Sequence edits in a minibinder for a Mucorales LEA-2 domain protein

The starting design is a 63-residue minibinder that lays two strands against the target, a late embryogenesis abundant protein LEA-2 subgroup domain-containing protein from Mucorales. All structures and outcomes here are computed predictions, and no binding was measured.

Target sequence: MPTIDFGGVTNAPNNQSQLTVSGNTFDINFGLLIHVQNPNVVGFDLSSINATAYYPEAGSEPVGGGFMDHQYVPRYSNFNFTYPFAIKYNAAQDTDRTLLHLLVQKCGLTGGQPQQLTINYVINLAVKVLFVTVHPTITDSTSFVCPVQSGASLPGLLANNNSPLAGLLASTQT

Starting design: MSSREEYLRRRAERLKLMRELYSFNFNPPPGSPSGEPHIRTITFIYINHETGDELTETYEELN

Folding the sequences together gives this model.
Amino acid sequence: MPTIDFGGVTNAPNNQSQLTVSGNTFDINFGLLIHVQNPNVVGFDLSSINATAYYPEAGSEPVGGGFMDHQYVPRYSNFNFTYPFAIKYNAAQDTDRTLLHLLVQKCGLTGGQPQQLTINYVINLAVKVLFVTVHPTITDSTSFVCPVQSGASLPGLLANNNSPLAGLLASTQT
Amino acid sequence: MSSREEYLRRRAERLKLMRELYSFNFNPPPGSPSGEPHIRTITFIYINHETGDELTETYEELN
Repeated sequence: MPTIDFGGVTNAPNNQSQLTVSGNTFDINFGLLIHVQNPNVVGFDLSSINATAYYPEAGSEPVGGGFMDHQYVPRYSNFNFTYPFAIKYNAAQDTDRTLLHLLVQKCGLTGGQPQQLTINYVINLAVKVLFVTVHPTITDSTSFVCPVQSGASLPGLLANNNSPLAGLLASTQT
Repeated sequence: MSSREEYLRRRAERLKLMRELYSFNFNPPPGSPSGEPHIRTITFIYINHETGDELTETYEELN
């Protein structure tokens, strides 16, 4: 029986910056470790992994995700890969600024220590073996320490990009 | 045994075999250690493109 394990949080793949800014949005980028074991004589195609995140505090709007296209898994194989994932902030979808305040506090975006974030998630997989496709769907909740490293500076990034979020961020300081 | 009863029996056997041959052990992220227990839902949809057979199974776990 093949096994697909979702592991811990790590750095974003492909040297992607941990924080990225565009207009009235910013993203927190990181990776999820995936471990795959196939002890079978038949290989399979991991056609996609689609993960969507939601904050319990921000209602039912998606606030993050990841997508991975096609990964062939040979017979008698065992390997790891890093699944790219982003937590997204968009000021247009955060009218009362509840999410901005949450992320600043939990992720130490202005110099504090990272804390645990709790998210609700939906993970959809597509796996193809011969003539059969299997679609696992998982709905659950998890917590992890916000993966922003000490020394990251959202204020500096917002200023360097002339982002309108710089003013909003200043208003969350006490 | 009627032709309909035999059809339904053979279909049930094909679906059982499909589950047995194409099952995965899927270990999603662990639940929140500081939160109250909640129910994890895992749904598997099996589609055999050669026969057109389809099977949906849902499992609930306390996490």

The binder's first strand pairs through its backbone with target P2, I4 and F6, and its second runs along target T133 to T139. Binder F24, F26 and P29 cover hydrophobic target side chains, while the helix meets target V129 and V132. Binder R40 forms a salt bridge with target D140. Each mutant is compared with the parent sequence, meaning the best design up to that point.

With L15I + Y22F + I47E + E57V, predicted affinity increases. At helix position 22, phenylalanine keeps the tyrosine's contacts with target V129 and V132 and adds F131, a greasy patch that plausibly suits a ring without a hydroxyl. Binder E47 retains the backbone pairing with target T133 and gains a hydrogen bond to H135. Positions 15 and 57 make no steady target contact. The credit cannot be divided, and all four edits enter the parent sequence.

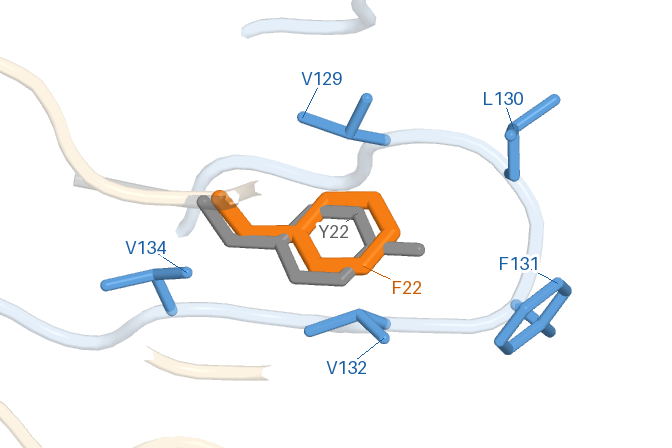
Y22F beside target V129, F131 and V132, with the old side chain gray, the new one orange and target residues blue. In every panel, a dashed line is a polar contact in that particular model; only those that persist from model to model count as bonds in the text.

F24W + F26L + N27Q + E47L is strongly disfavored by the calculation. The tryptophan at loop position 24 reaches target F44 but leaves V134 and P136. The smaller L26, in the first strand, loses target F6, I123 and L125, suggesting an underfilled hydrophobic surface. Hydrogen bonds from binder 27 to target D5 and from binder 47 to H135 also disappear.

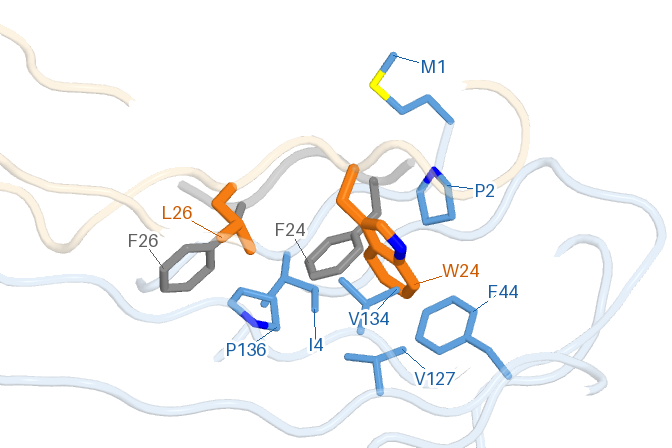
F24W and F26L with target P2, I4, F44, V127, V134 and P136.

M18Y + Y46F scores below the parent sequence. Helix position 18 still rests on target V132, and strand position 46 on V134. Elsewhere, binder S32 loses its hydrogen bond to target S143, but the contacts at the edited sites do not explain the decline.

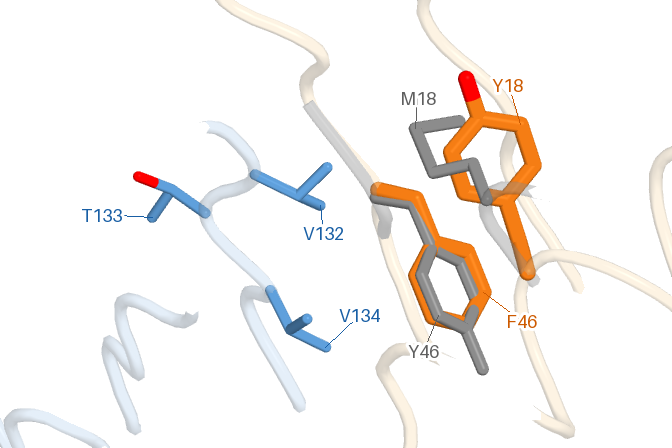
Y46F and M18Y near target V132, T133 and V134.

F24L + N27R raises predicted affinity. Leucine keeps target V127 and V134 while giving up the phenylalanine's contacts with P2, I4 and P136. Arginine preserves the backbone pairing with target I4 and F6, loses the hydrogen bond to D5, and lies against T3 and D5. A smaller residue at 24 may fit more easily, and a positive charge may suit the acidic D5, although no salt bridge appears. Both edits are carried forward.

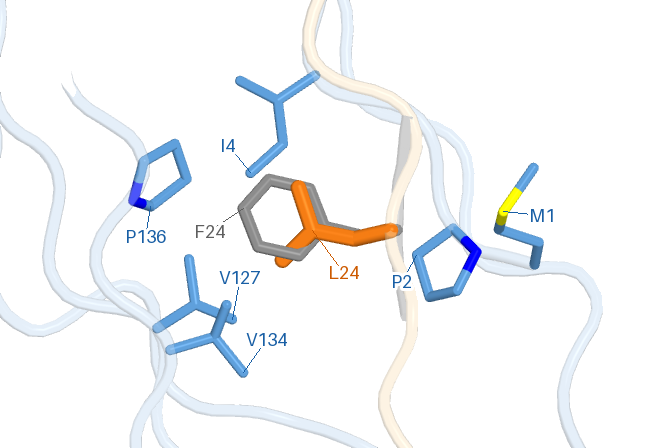
F24L among target P2, I4, V127, V134 and P136.

Predicted affinity falls sharply for L24F + P28W + P33N + F44V. The restored binder F24 contacts target P2, F44, V127 and V129 but not V134. Binder W28 moves to target F6 and Y121, abandoning the proline's contact with I138, and binder F26 loses F6, so the tryptophan may be competing with its neighbor. Binder V44 still meets target P136, and position 33 only grazes the target.

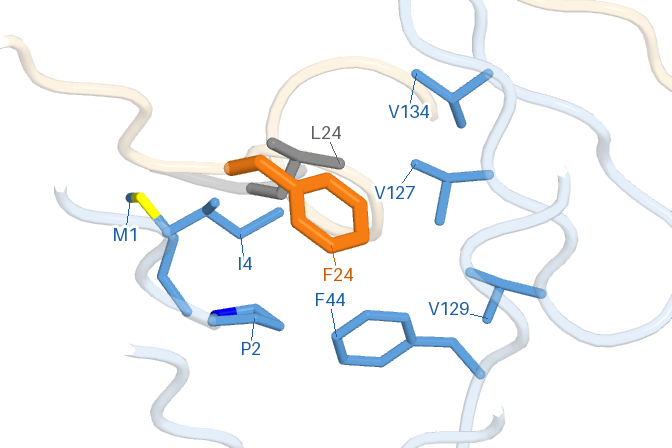
L24F with target P2, F44, V127, V129 and V134.

P29D + T41K is predicted to be very harmful. The loop proline lies against target F6, Y121, I123 and T142, whereas aspartate keeps only F6. A charge is probably a poor substitute for a rigid, nonpolar ring here. Binder K41 gains backbone pairing with target T139, and binder R27 a salt bridge with D5, without offsetting the loss.

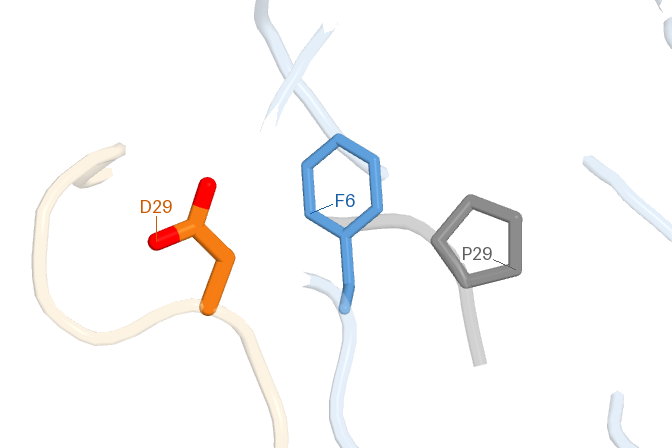
P29D beside target F6, with the old binder laid onto the new pose.

R40W + Y46F + H49Y + N63R scores far below the parent sequence, and the model cannot place it with confidence. In the parent, binder R40 and N63 both bond to target D140, Y46 contacts V134, and H49 hydrogen-bonds to T133. The edits thus disturb both ends of the second strand, and their effects cannot be separated.

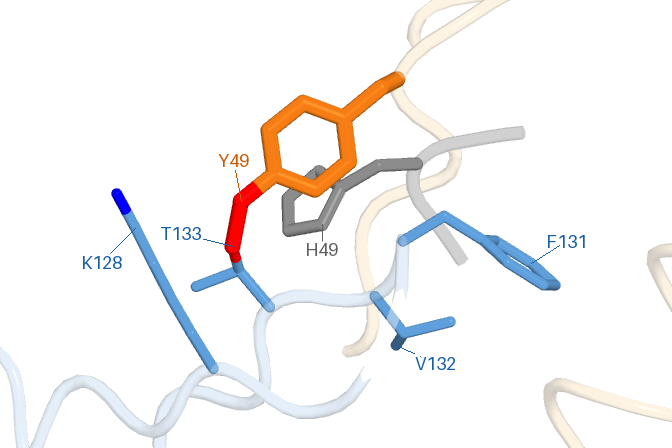
H49Y near target K128, F131, V132 and T133.

For F22M + H49R, predicted affinity decreases greatly. Methionine trades target F131 for V134. Arginine, in the loop after the second strand, keeps the bonds to target F131 and T133, adds hydrogen bonds to the L130 and V132 backbone, and lies against K128. Like charges there may be unfavorable. Binder L24 also loses target V134, and binder E47 its bond to H135, so the new hydrogen bonds come with losses elsewhere.

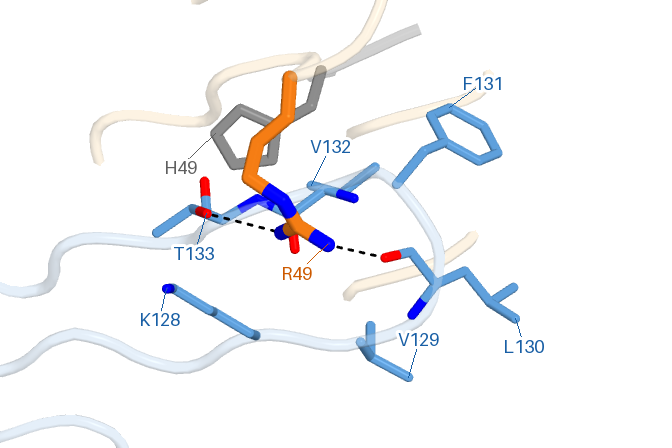
H49R alongside target residues K128 to T133.

The calculation heavily disfavors S23G + L24F + F44H + E47I. Binder F24 again spreads toward target P2 and F44 and leaves V134. Isoleucine at 47 cannot hydrogen-bond to target H135, and histidine at binder 44 puts a more polar ring against P136. Position 23 remains at the fringe, near target M1 and P2, where glycine may loosen the loop.

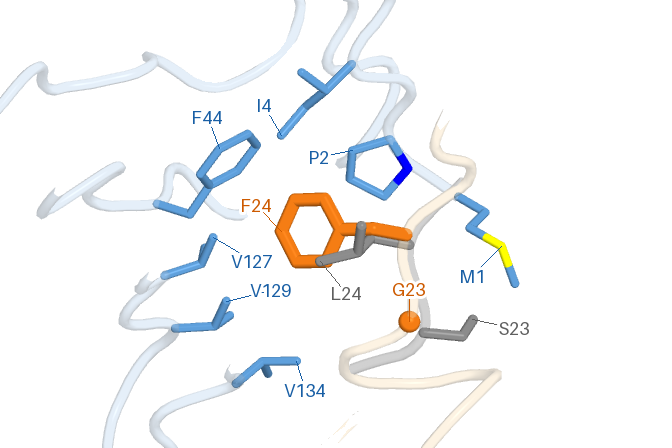
L24F and S23G near target M1, P2, I4, F44, V127 and V129.

M18Y + Y46F, now made in the parent carrying L24 and R27, lowers predicted affinity steeply. The edited residues again keep target V132 and V134. However, binder L24 loses target V134, binder F26 trades F6 for I4, and binder P29 loses I123. This suggests a shift across the interface, whose cause is unclear.

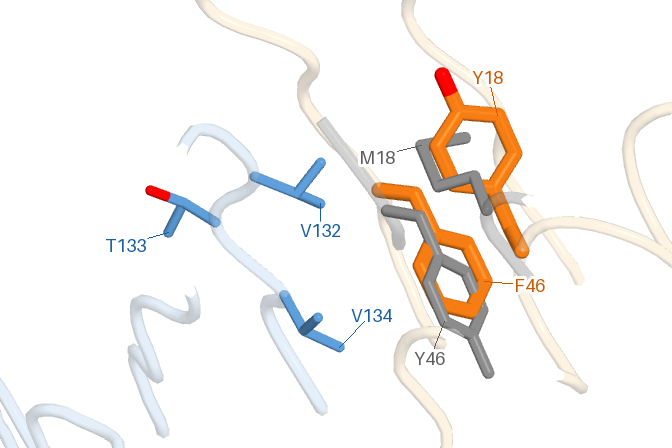
Y46F and M18Y with target V132, T133 and V134.

L21S + S23F is predicted to be harmful. Helix position 21 has no steady target contact in either form, while F23 turns a glancing approach into packing on target M1. Binder F22 moves from target F131 and V132 toward P2, F44 and V127, and binder L24 loses V134. Either edit could be displacing the end of the helix.

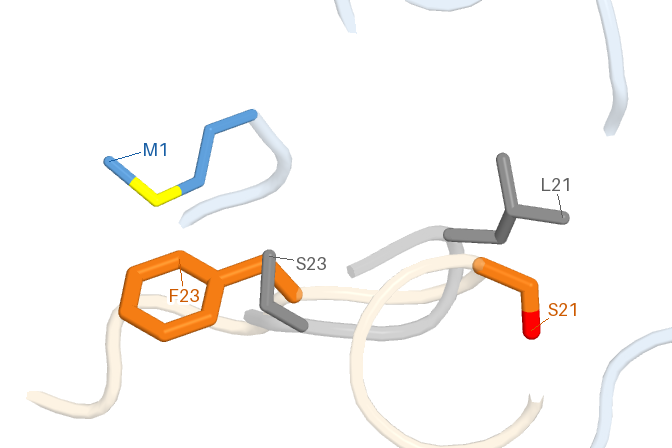
S23F and L21S, shown with target M1.

With P29D + H49E, predicted affinity drops far and no reliable pose emerges. Acidic side chains replace the proline on target F6, Y121 and I123 and the histidine on F131, V132 and T133. Both sites are largely nonpolar and may accommodate a negative charge poorly.

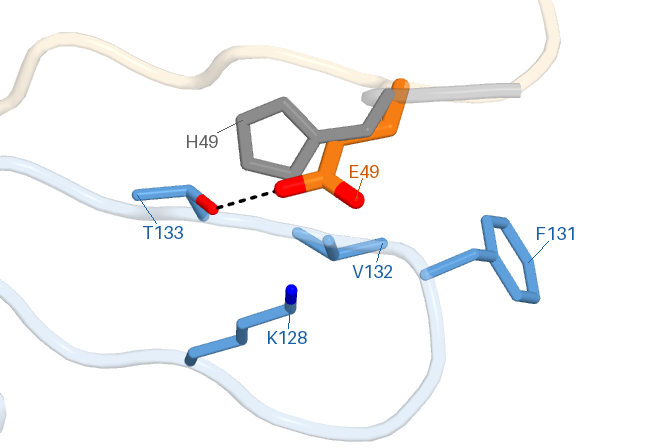
H49E near target K128, F131, V132 and T133.

I42Q + F44Y + E47Q + N63Y is disfavored by the calculation. Each position keeps its target partners: 42 with I138, 44 with P136, 47 with T133 and H135, and 63 with D140, on which the tyrosine also packs. The contacts offer no explanation, though a polar glutamine against target I138 is one possible cost.

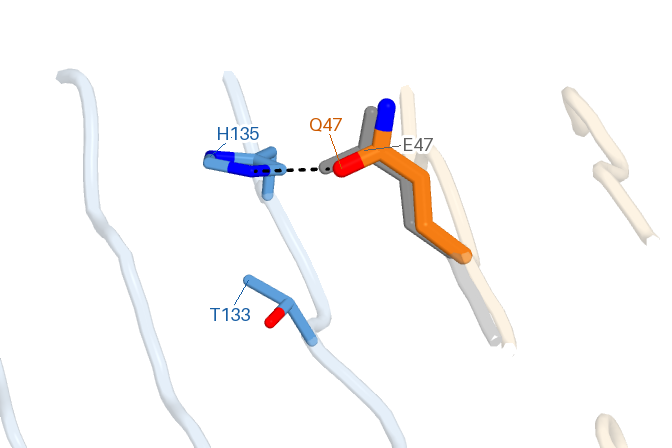
E47Q beside target T133 and H135.

N25H + F44Y is predicted to be harmless, scoring about level with the parent sequence, which is retained. Histidine keeps the backbone pairing with target P2 and I4 and the contact with M1, but loses T3. Binder Y44 adds target V134 to P136. Both positions appear to have some latitude, unless the effects cancel.

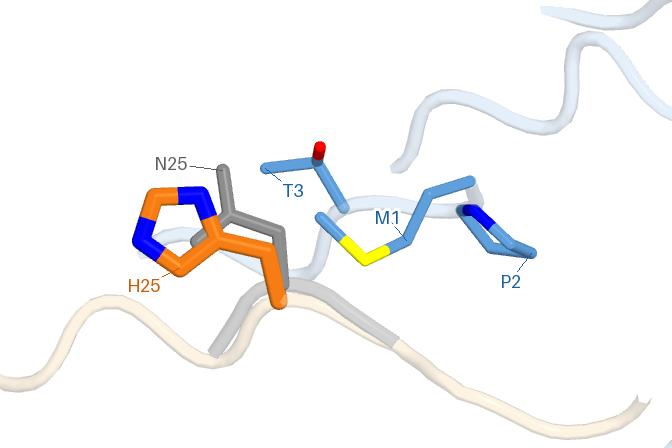
N25H next to target M1, P2 and T3.

P29H + Y46I + N48I + H49Y brings a large fall in predicted affinity and leaves the pose uncertain. It replaces the proline on target F6 and Y121 together with the residues that cover target F131 to V134. No single edit can be blamed.

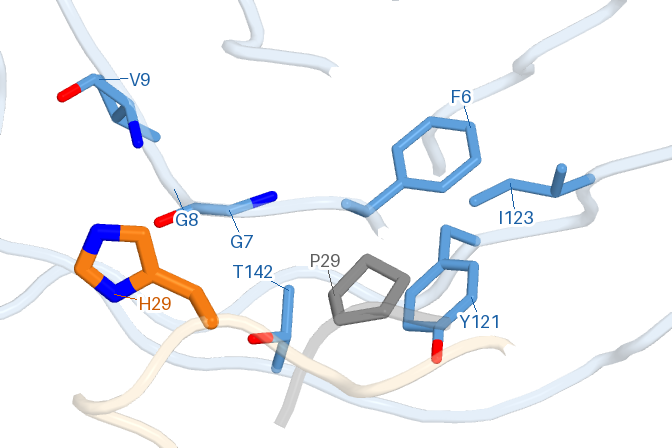
P29H near target F6, Y121, I123 and T142, with the mutant laid onto the parent's pose.

R40V + Y46D also scores far below the parent sequence, without a dependable pose. Valine cannot form the arginine's salt bridge with target D140, and aspartate puts a charge where tyrosine covered target V134. Either change could plausibly weaken the second strand's hold.

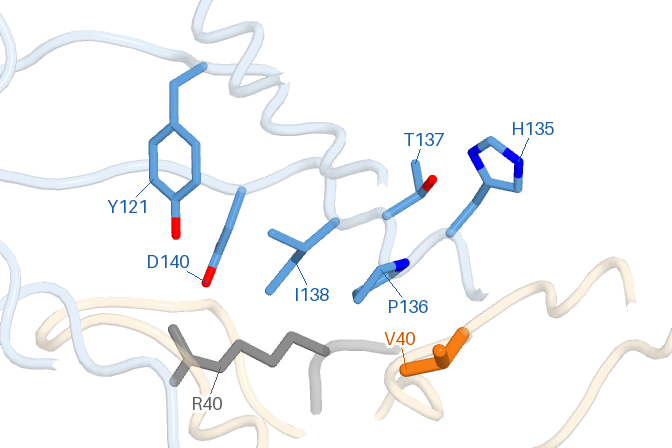
R40V near target I138 and D140, with the mutant laid onto the parent's pose.

The best design overall combines L15I + Y22F + F24L + N27R + I47E + E57V. Its predicted affinity is far above that of the starting design, and its interface is modelled with confidence.

Best design: MSSREEYLRRRAERIKLMRELFSLNFRPPPGSPSGEPHIRTITFIYENHETGDELTVTYEELN

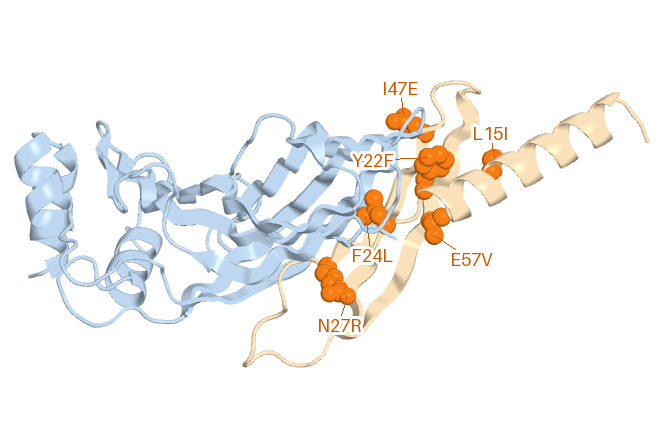
The whole final complex, with the target pale blue, the binder pale orange and side chains that differ from the start as orange spheres.

The predictions favor a binder that pairs its backbone with both target strands, at P2 to F6 and at T133 to T137, and covers the hydrophobic surface between them. Because edits always came in groups, preferences at single positions are inferences. The favored nonpolar residues are phenylalanine at binder 22 for target V129, F131 and V132, leucine at 24 for V127 and V134, phenylalanine at 26 for F6, I123 and L125, and proline at 29 for F6 and Y121. Binder Y46 on target V134 is also best kept.

On the polar side, the predictions favor arginine at binder 27 beside target D5, arginine at 40 for D140, glutamate at 47 for H135, and histidine at 49 against F131 and T133. Binder 25 and 44 appear to tolerate histidine and tyrosine, respectively. The calculation disfavors mutants that put charges at binder 29, 46 or 49, remove R40, shrink F26, or place a large ring at 23, 24 or 28 in the L24 design.